# Reading the binding surface of a bacterial guanylate kinase

A methionine sits on a helix near the end of bacterial guanylate kinase, and our starting design, a 92-residue minibinder, gathers several side chains around it. From there, the binder's first helix runs past a target strand toward a proline-containing loop, while its second helix lies alongside.

The target: MKKGRLIVISAPSGTGKSTVVRKLCERMPELEHSISSTTRSKRPGEVQGVHYDFISDAEFQKRKNAGYFLECAQVHGASYGTPKNEIEKMLAQGKNILMDIDVQGGMQVKKNVPDAIMIFLLPPNMNVLEERLRRRGTDREEDVKTRLENANEELSYQDRYEHCFVNDDLEKTLSALQMVLKKYAHSNS

The starting binder: MSKTLKQLFDLEENIIRGFRYQMAFKAQQIEQTIEEGENGMSGKETAEKLIEIVRLMKLNRDNFIKNMKDLEEMYEEELERMANGDDDDDDE

Co-folded model of the target and the binder:
Amino acid sequence: MKKGRLIVISAPSGTGKSTVVRKLCERMPELEHSISSTTRSKRPGEVQGVHYDFISDAEFQKRKNAGYFLECAQVHGASYGTPKNEIEKMLAQGKNILMDIDVQGGMQVKKNVPDAIMIFLLPPNMNVLEERLRRRGTDREEDVKTRLENANEELSYQDRYEHCFVNDDLEKTLSALQMVLKKYAHSNS
Amino acid sequence: MSKTLKQLFDLEENIIRGFRYQMAFKAQQIEQTIEEGENGMSGKETAEKLIEIVRLMKLNRDNFIKNMKDLEEMYEEELERMANGDDDDDDE
């Protein structure tokens, strides 16, 4: 029985992960996205059950306590979680699933799904990351220092990921990712 | 040159750059940990942090070796395909 693979991509803020993920999915339409549960309000243009499963804080906590989530995170005051049963169903159907999640969620996934493919995107260097954080309108040196410390903390998790790619040239990053993912697809055949 | 072989060159470059980045990051962590020890962190805590950094270097090395073995396998498969006269008709 051929089982699909779970693919986790994590990166520090400012590394360009959302562009890489979007372009990767355009190039590899066979990759599935999991639909996360979230407590944040639906935005204009978002559709229930398509972009997210929008639920209340109370329902999120109820499901979390029941062990419903493969991973959970708090982001900007809202909760996000990945439904375990949906992921297991898709994997059993041979589907490969891309999860765009932070390092804390990634560690939860690796603990629960040891054969998950763990990918970490690195900035070209810390100077580039610092420059990008300053451009985002951080006004105070203390705030920039705190954000850099948070980024260094996130970078300390890179050792827990099987594949660490420096995201400098977008085309080369996408090319390398496609080759890695094709390798795992051939391994399952 | 096949498109697949060119993509393998890109993958190889990224494996090497990623590993180089990881080693440079560990060197920076070592320097920071030593500085913290000089600025009042206990000698025991300093040693424990340094031991952990070295342990993680081994993990990085193991991942790098695995990734290079996988890459070698991919090269072998593509070069065999090319040697057998199989054309890469797909530019995707």

All structures and outcomes here are computed, and none has been confirmed by experiment. Every change is made in the binder, and each candidate is compared with the reference, the best design so far.

## The target's loops and central strand

We begin with methionine in place of Arg17, tryptophan in place of Tyr21, lysine in place of Glu31 and isoleucine in place of Ala47. Predicted binding is essentially unchanged. The larger ring reaches the target's Pro123, Met126 and Leu155 and forms backbone hydrogen bonds, but position 17 loses its salt bridge to target Asp168. Gain and loss may cancel; the other two positions make no steady contact.

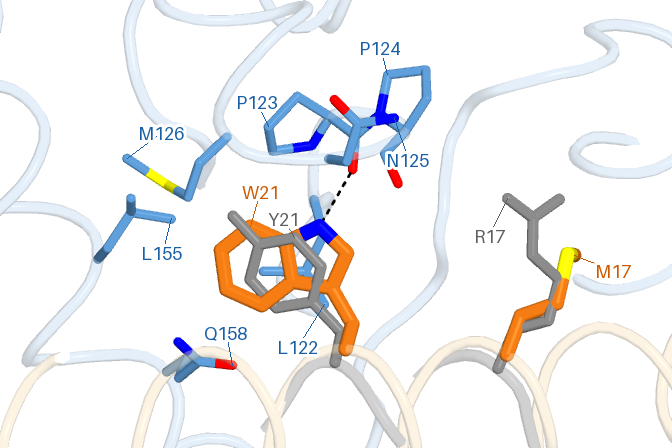
Tryptophan in place of Tyr21 and methionine in place of Arg17, with target Leu122 to Met126 and Leu155; old side chains are gray, new ones orange and target residues blue. Throughout, dashed lines are the polar contacts of just the one model drawn; the text counts only contacts that most of the models share.

Next come phenylalanine in place of Leu59 and tyrosine in place of Lys66, on the second helix. This candidate ranks worse. Neither ring finds a steady partner, and binder Asn67 loses its hydrogen bond to the backbone of target Glu162. The contacts leave the cause uncertain.

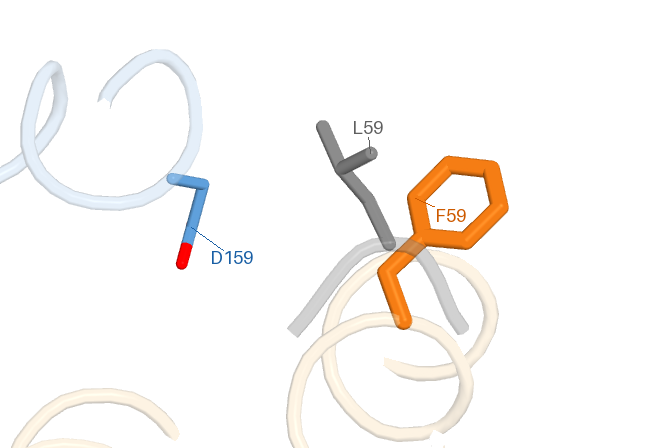
Phenylalanine in place of Leu59, with target Asp159.

Aspartate in place of Glu13, together with asparagine in place of Asp70, is predicted to be tolerated. The shorter acid gives up its salt bridge to target Lys172, and position 70 leaves target Lys183. Neither contact seems essential.

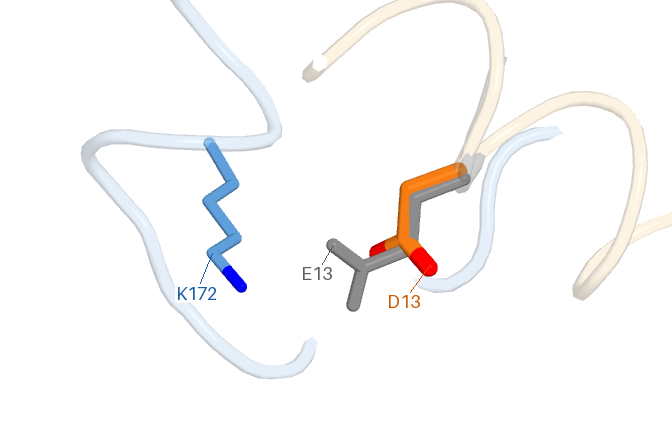
Aspartate in place of Glu13, with target Lys172.

Now take glutamate in place of Gly18, asparagine in place of Gln22, histidine in place of Lys26 and phenylalanine in place of Asn63. Predicted binding is sharply reduced. Glu18 lies against target Cys164, where glycine needed almost no room, and His26 loses the salt bridge to target Asp159. Crowding and lost charge pairing are both plausible causes.

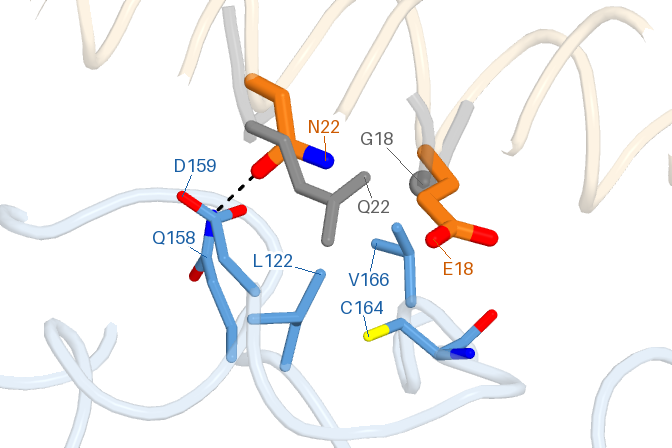
Asparagine in place of Gln22 and glutamate in place of Gly18, with target Gln158, Cys164 and Val166.

Tryptophan in place of Tyr21 returns, this time with lysine in place of Asn63. The pair is predicted to improve binding and becomes the reference. The indole spreads across the target's Leu122, Pro123, Asn125, Met126, Leu155 and Val166, and hydrogen-bonds to the Pro123 backbone. Lys63 reaches the backbone of target Asp159 and Tyr161, which asparagine only grazed; backbone carbonyls are natural partners for its amino group. Either change, or both, may supply the gain.

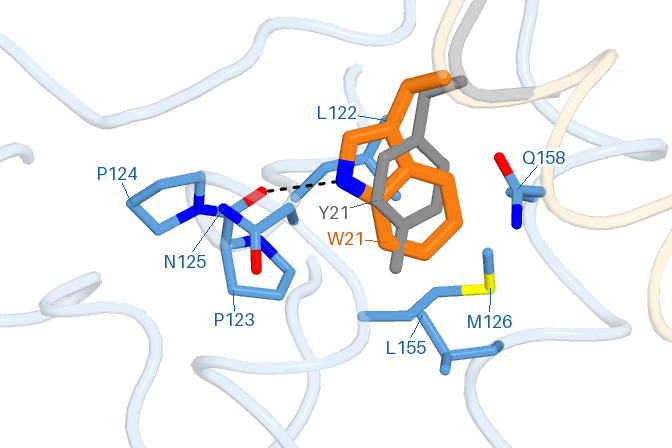
Tryptophan in place of Tyr21, with target Leu122 to Met126 and Leu155.

## Around the target's Leu155 and Asp168

With leucine in place of Phe25 and glutamine in place of Leu56, the design ranks worse. Gln56 still rests against target Asp159, but Leu25 loses the ring's contact with target Leu155. A smaller side chain may fail to cover this hydrophobic spot.

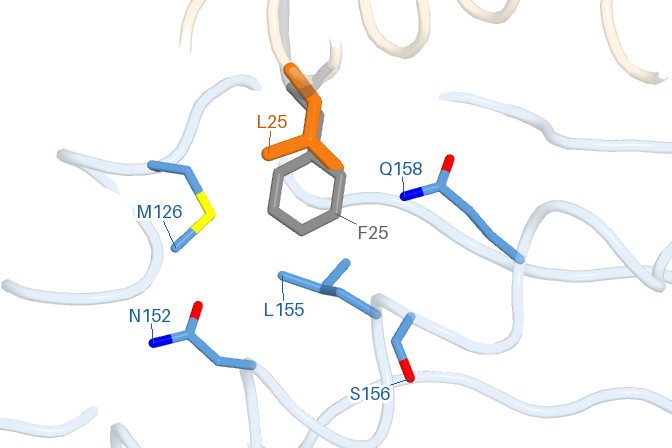
Leucine in place of Phe25, with target Leu155, Ser156 and Gln158.

Consider lysine in place of Arg17, valine in place of Lys26, leucine in place of Met74 and aspartate in place of Glu77. Together they are predicted to impair binding. Lys17 preserves the salt bridge to target Asp168, but Val26 cannot pair with target Asp159, and Leu74 leaves target Lys183. Position 77 stays out of contact. Suspicion again falls on losing Lys26, though it is not tested alone.

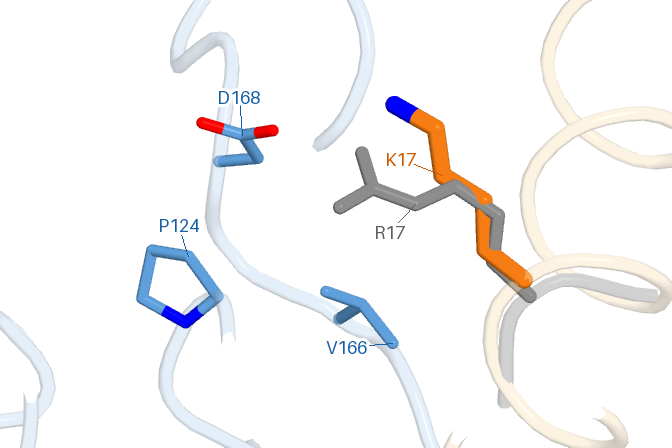
Lysine in place of Arg17, with target Val166 and Asp168.

Phenylalanine in place of Trp21 and glutamine in place of Met74 leave predicted binding about the same. Phe21 covers much of the same target loop without the hydrogen bond, while Gln74 bonds to the backbone of target Met179. Aromatic coverage may matter more at position 21 than that particular bond.

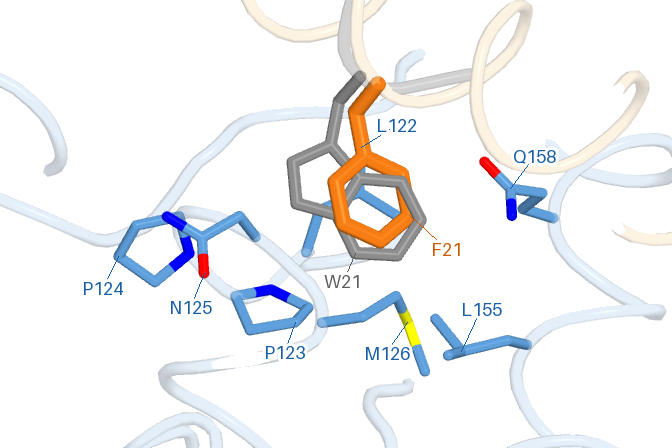
Phenylalanine in place of Trp21, with target Leu122 to Asn125, Leu155 and Gln158.

## Along the target's strand and its neighbors

The next candidate has glutamate in place of Gln7, threonine in place of Asp10, isoleucine in place of Asn14 and leucine in place of Gln28. It ranks level with the reference. Hydrogen bonds to the target's Lys182, Ser175 and Val166 disappear, yet Ile14 still nestles against target Phe165 and Ala176. Leu28 has no steady partner. Those bonds appear dispensable here, perhaps offset by a new one from binder Asp70 to target Tyr184.

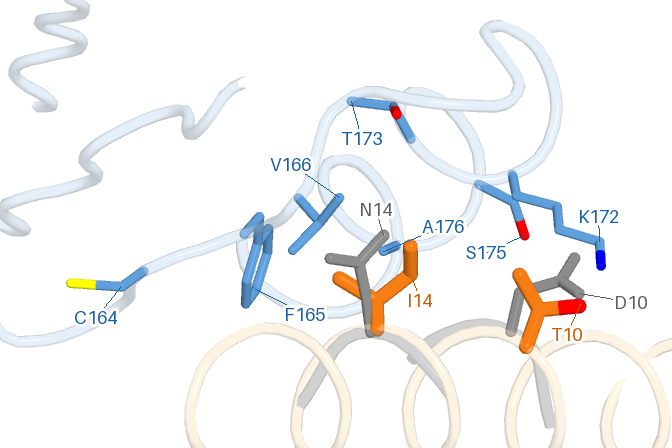
Isoleucine in place of Asn14 and threonine in place of Asp10, with target Phe165, Val166, Lys172, Ser175 and Ala176.

Arginine in place of Lys6 and serine in place of Gly18 are predicted to be tolerated. Position 6 only brushes target Ser175, as before. The small serine fits beside the strand and hydrogen-bonds to the backbone of target Cys164, without a clear benefit.

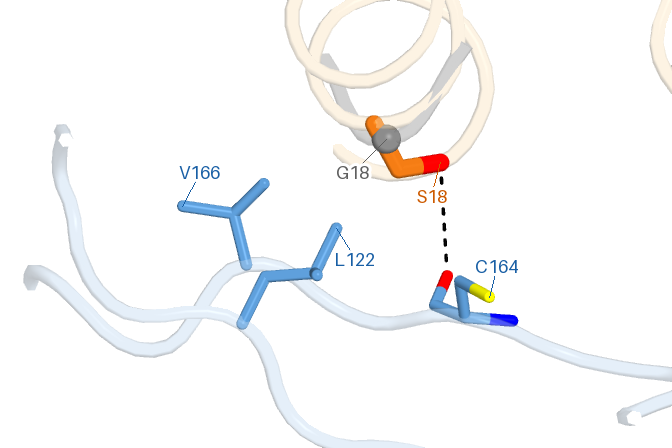
Serine in place of Gly18, with target Leu122, Cys164 and Val166.

Serine in place of Gly18 now comes with threonine in place of Asn60, glutamate in place of Asp89 and glutamine in place of Glu92. This set is predicted to be advantageous, and we carry all four changes into the reference. Ser18 again bonds to target Cys164, Thr60 keeps the hydrogen bond to target Asp159, and binder Lys26 gains one to target Gln158. The two tail positions make no steady contact. Since serine brought no clear gain a moment ago, the credit stays with the combination.

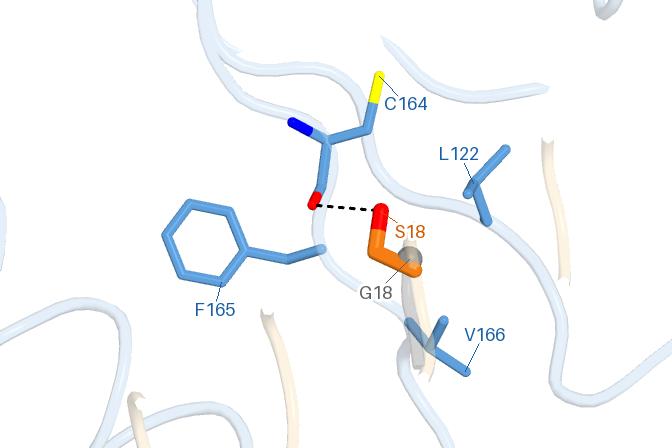
Serine in place of Gly18, with target Leu122 and Cys164 to Val166.

## The helix bearing the target's Met179

With serine in place of Gln7 and threonine in place of Asp70, predicted binding holds steady. Ser7 trades a hydrogen bond to target Lys182 for one to target Ser175 and stays against Met179. Thr70 drops the salt bridge to target Lys183, but binder Glu77 picks it up, which may compensate.

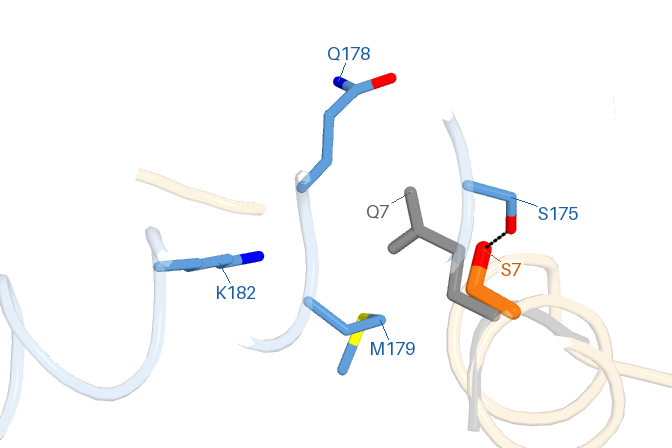
Serine in place of Gln7, with target Ser175, Met179 and Lys182.

Isoleucine in place of Gln7, paired with isoleucine in place of Phe25, ranks far worse. Ile7 keeps contact with target Met179, although its bond to Lys182 goes and binder Asp10 leaves target Ser175. Ile25 loses target Leu155, just as leucine did. That repetition points toward the missing ring, without clearing Ile7.

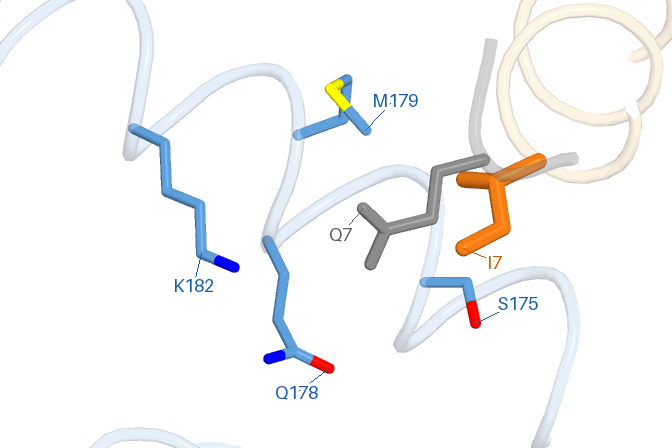
Isoleucine in place of Gln7, with target Ser175, Met179 and Lys182.

Now we try valine in place of Thr4, tyrosine in place of Gln7, tryptophan in place of Glu13 and lysine in place of Arg17. The ranking hardly moves. Tyr7 lies over the target's Ser175 and Met179, while Val4 loosens its contact with Met179. The salt bridges to target Lys172 and Asp168 both vanish, suggesting that these edge charges are negotiable.

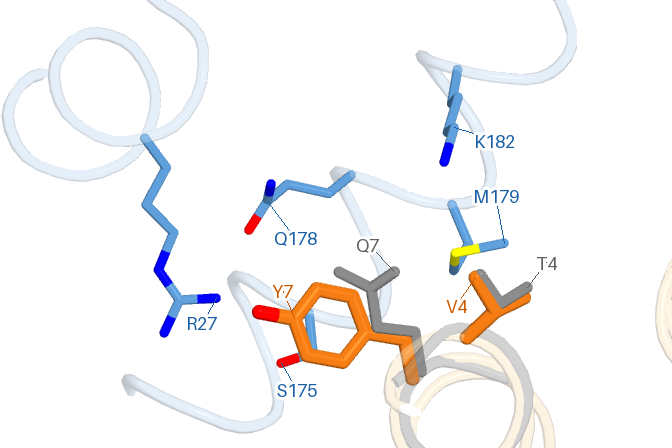
Tyrosine in place of Gln7 and valine in place of Thr4, with target Ser175, Met179 and Lys182.

Valine in place of Leu8 and proline in place of Leu11 are predicted to be damaging. Val8 scarcely reaches target Met179, Pro11 loses target Val180, and binder Thr4 and Gln7 also leave Met179. Shorter side chains probably thin this hydrophobic cluster, and proline, lacking a backbone NH, may distort the helix.

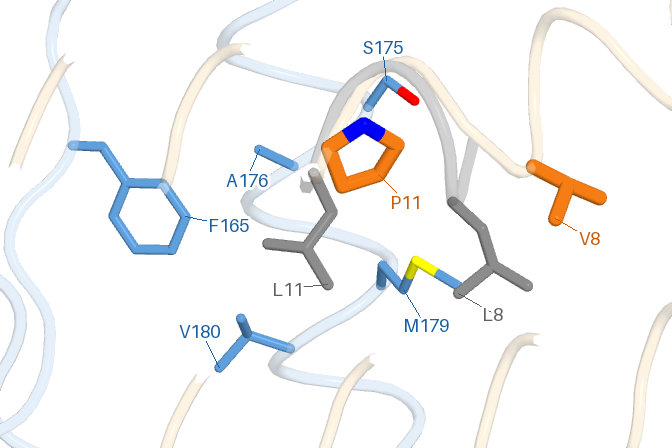
Proline in place of Leu11 and valine in place of Leu8, with target Ala176, Met179 and Val180.

## Polar partners on both binder helices

Here we have methionine in place of Lys6, glycine in place of Asp10, isoleucine in place of Arg17 and threonine in place of Lys63. Predicted binding is reduced. Positions 6 and 10 lose touch with the target, Ile17 gives up target Asp168, and Thr63 makes neither of lysine's backbone bonds to target Asp159 and Tyr161. Earlier candidates absorb the lost bonds at 10 and 17, so the short threonine or the helix-loosening glycine seems the likelier cause.

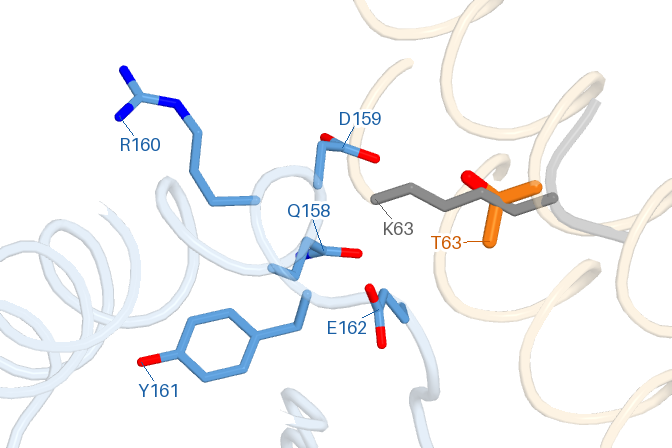
Threonine in place of Lys63, with target Asp159, Tyr161 and Glu162.

## What the target asks of a binder

The best design overall carries Ser18, Trp21, Thr60, Lys63, Glu89 and Gln92. It ranks far better than the start, and its interface is predicted with confidence.

The final binder: MSKTLKQLFDLEENIIRSFRWQMAFKAQQIEQTIEEGENGMSGKETAEKLIEIVRLMKLTRDKFIKNMKDLEEMYEEELERMANGDDDEDDQ

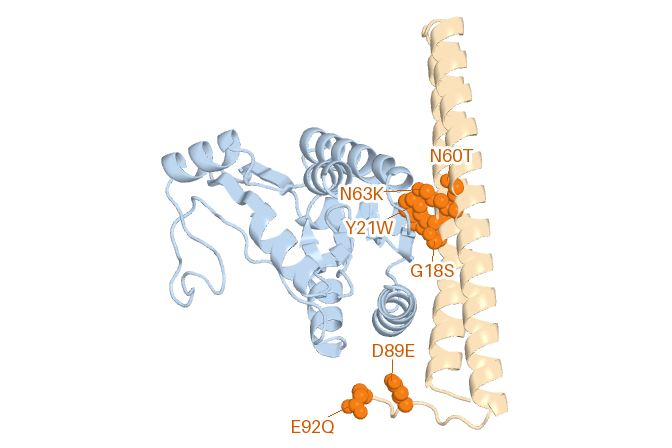
The final complex, with the target pale blue, the binder pale orange and side chains that differ from the start as orange spheres.

The predictions favor hydrophobic cover at both ends of the site. At one end, binder Leu8 and Leu11 meet the target patch around Met179. At the other, a ring at binder position 21, tryptophan or phenylalanine, covers the target's Leu122 and its adjoining loop, while Phe25 covers target Leu155. Between them, binder position 18 suits a small residue, glycine or serine, beside target Cys164.

They also favor long, positive side chains near target Asp159, with binder Lys26 pairing with its acid and Lys63 reaching the nearby backbone. Binder positions 7, 13, 17 and 70 appear more forgiving.

Judging from changes made in combination, the things to avoid are a branched aliphatic residue at 25, a large acid at 18, shortened side chains or proline at 8 and 11, and the loss of either lysine at 26 or 63.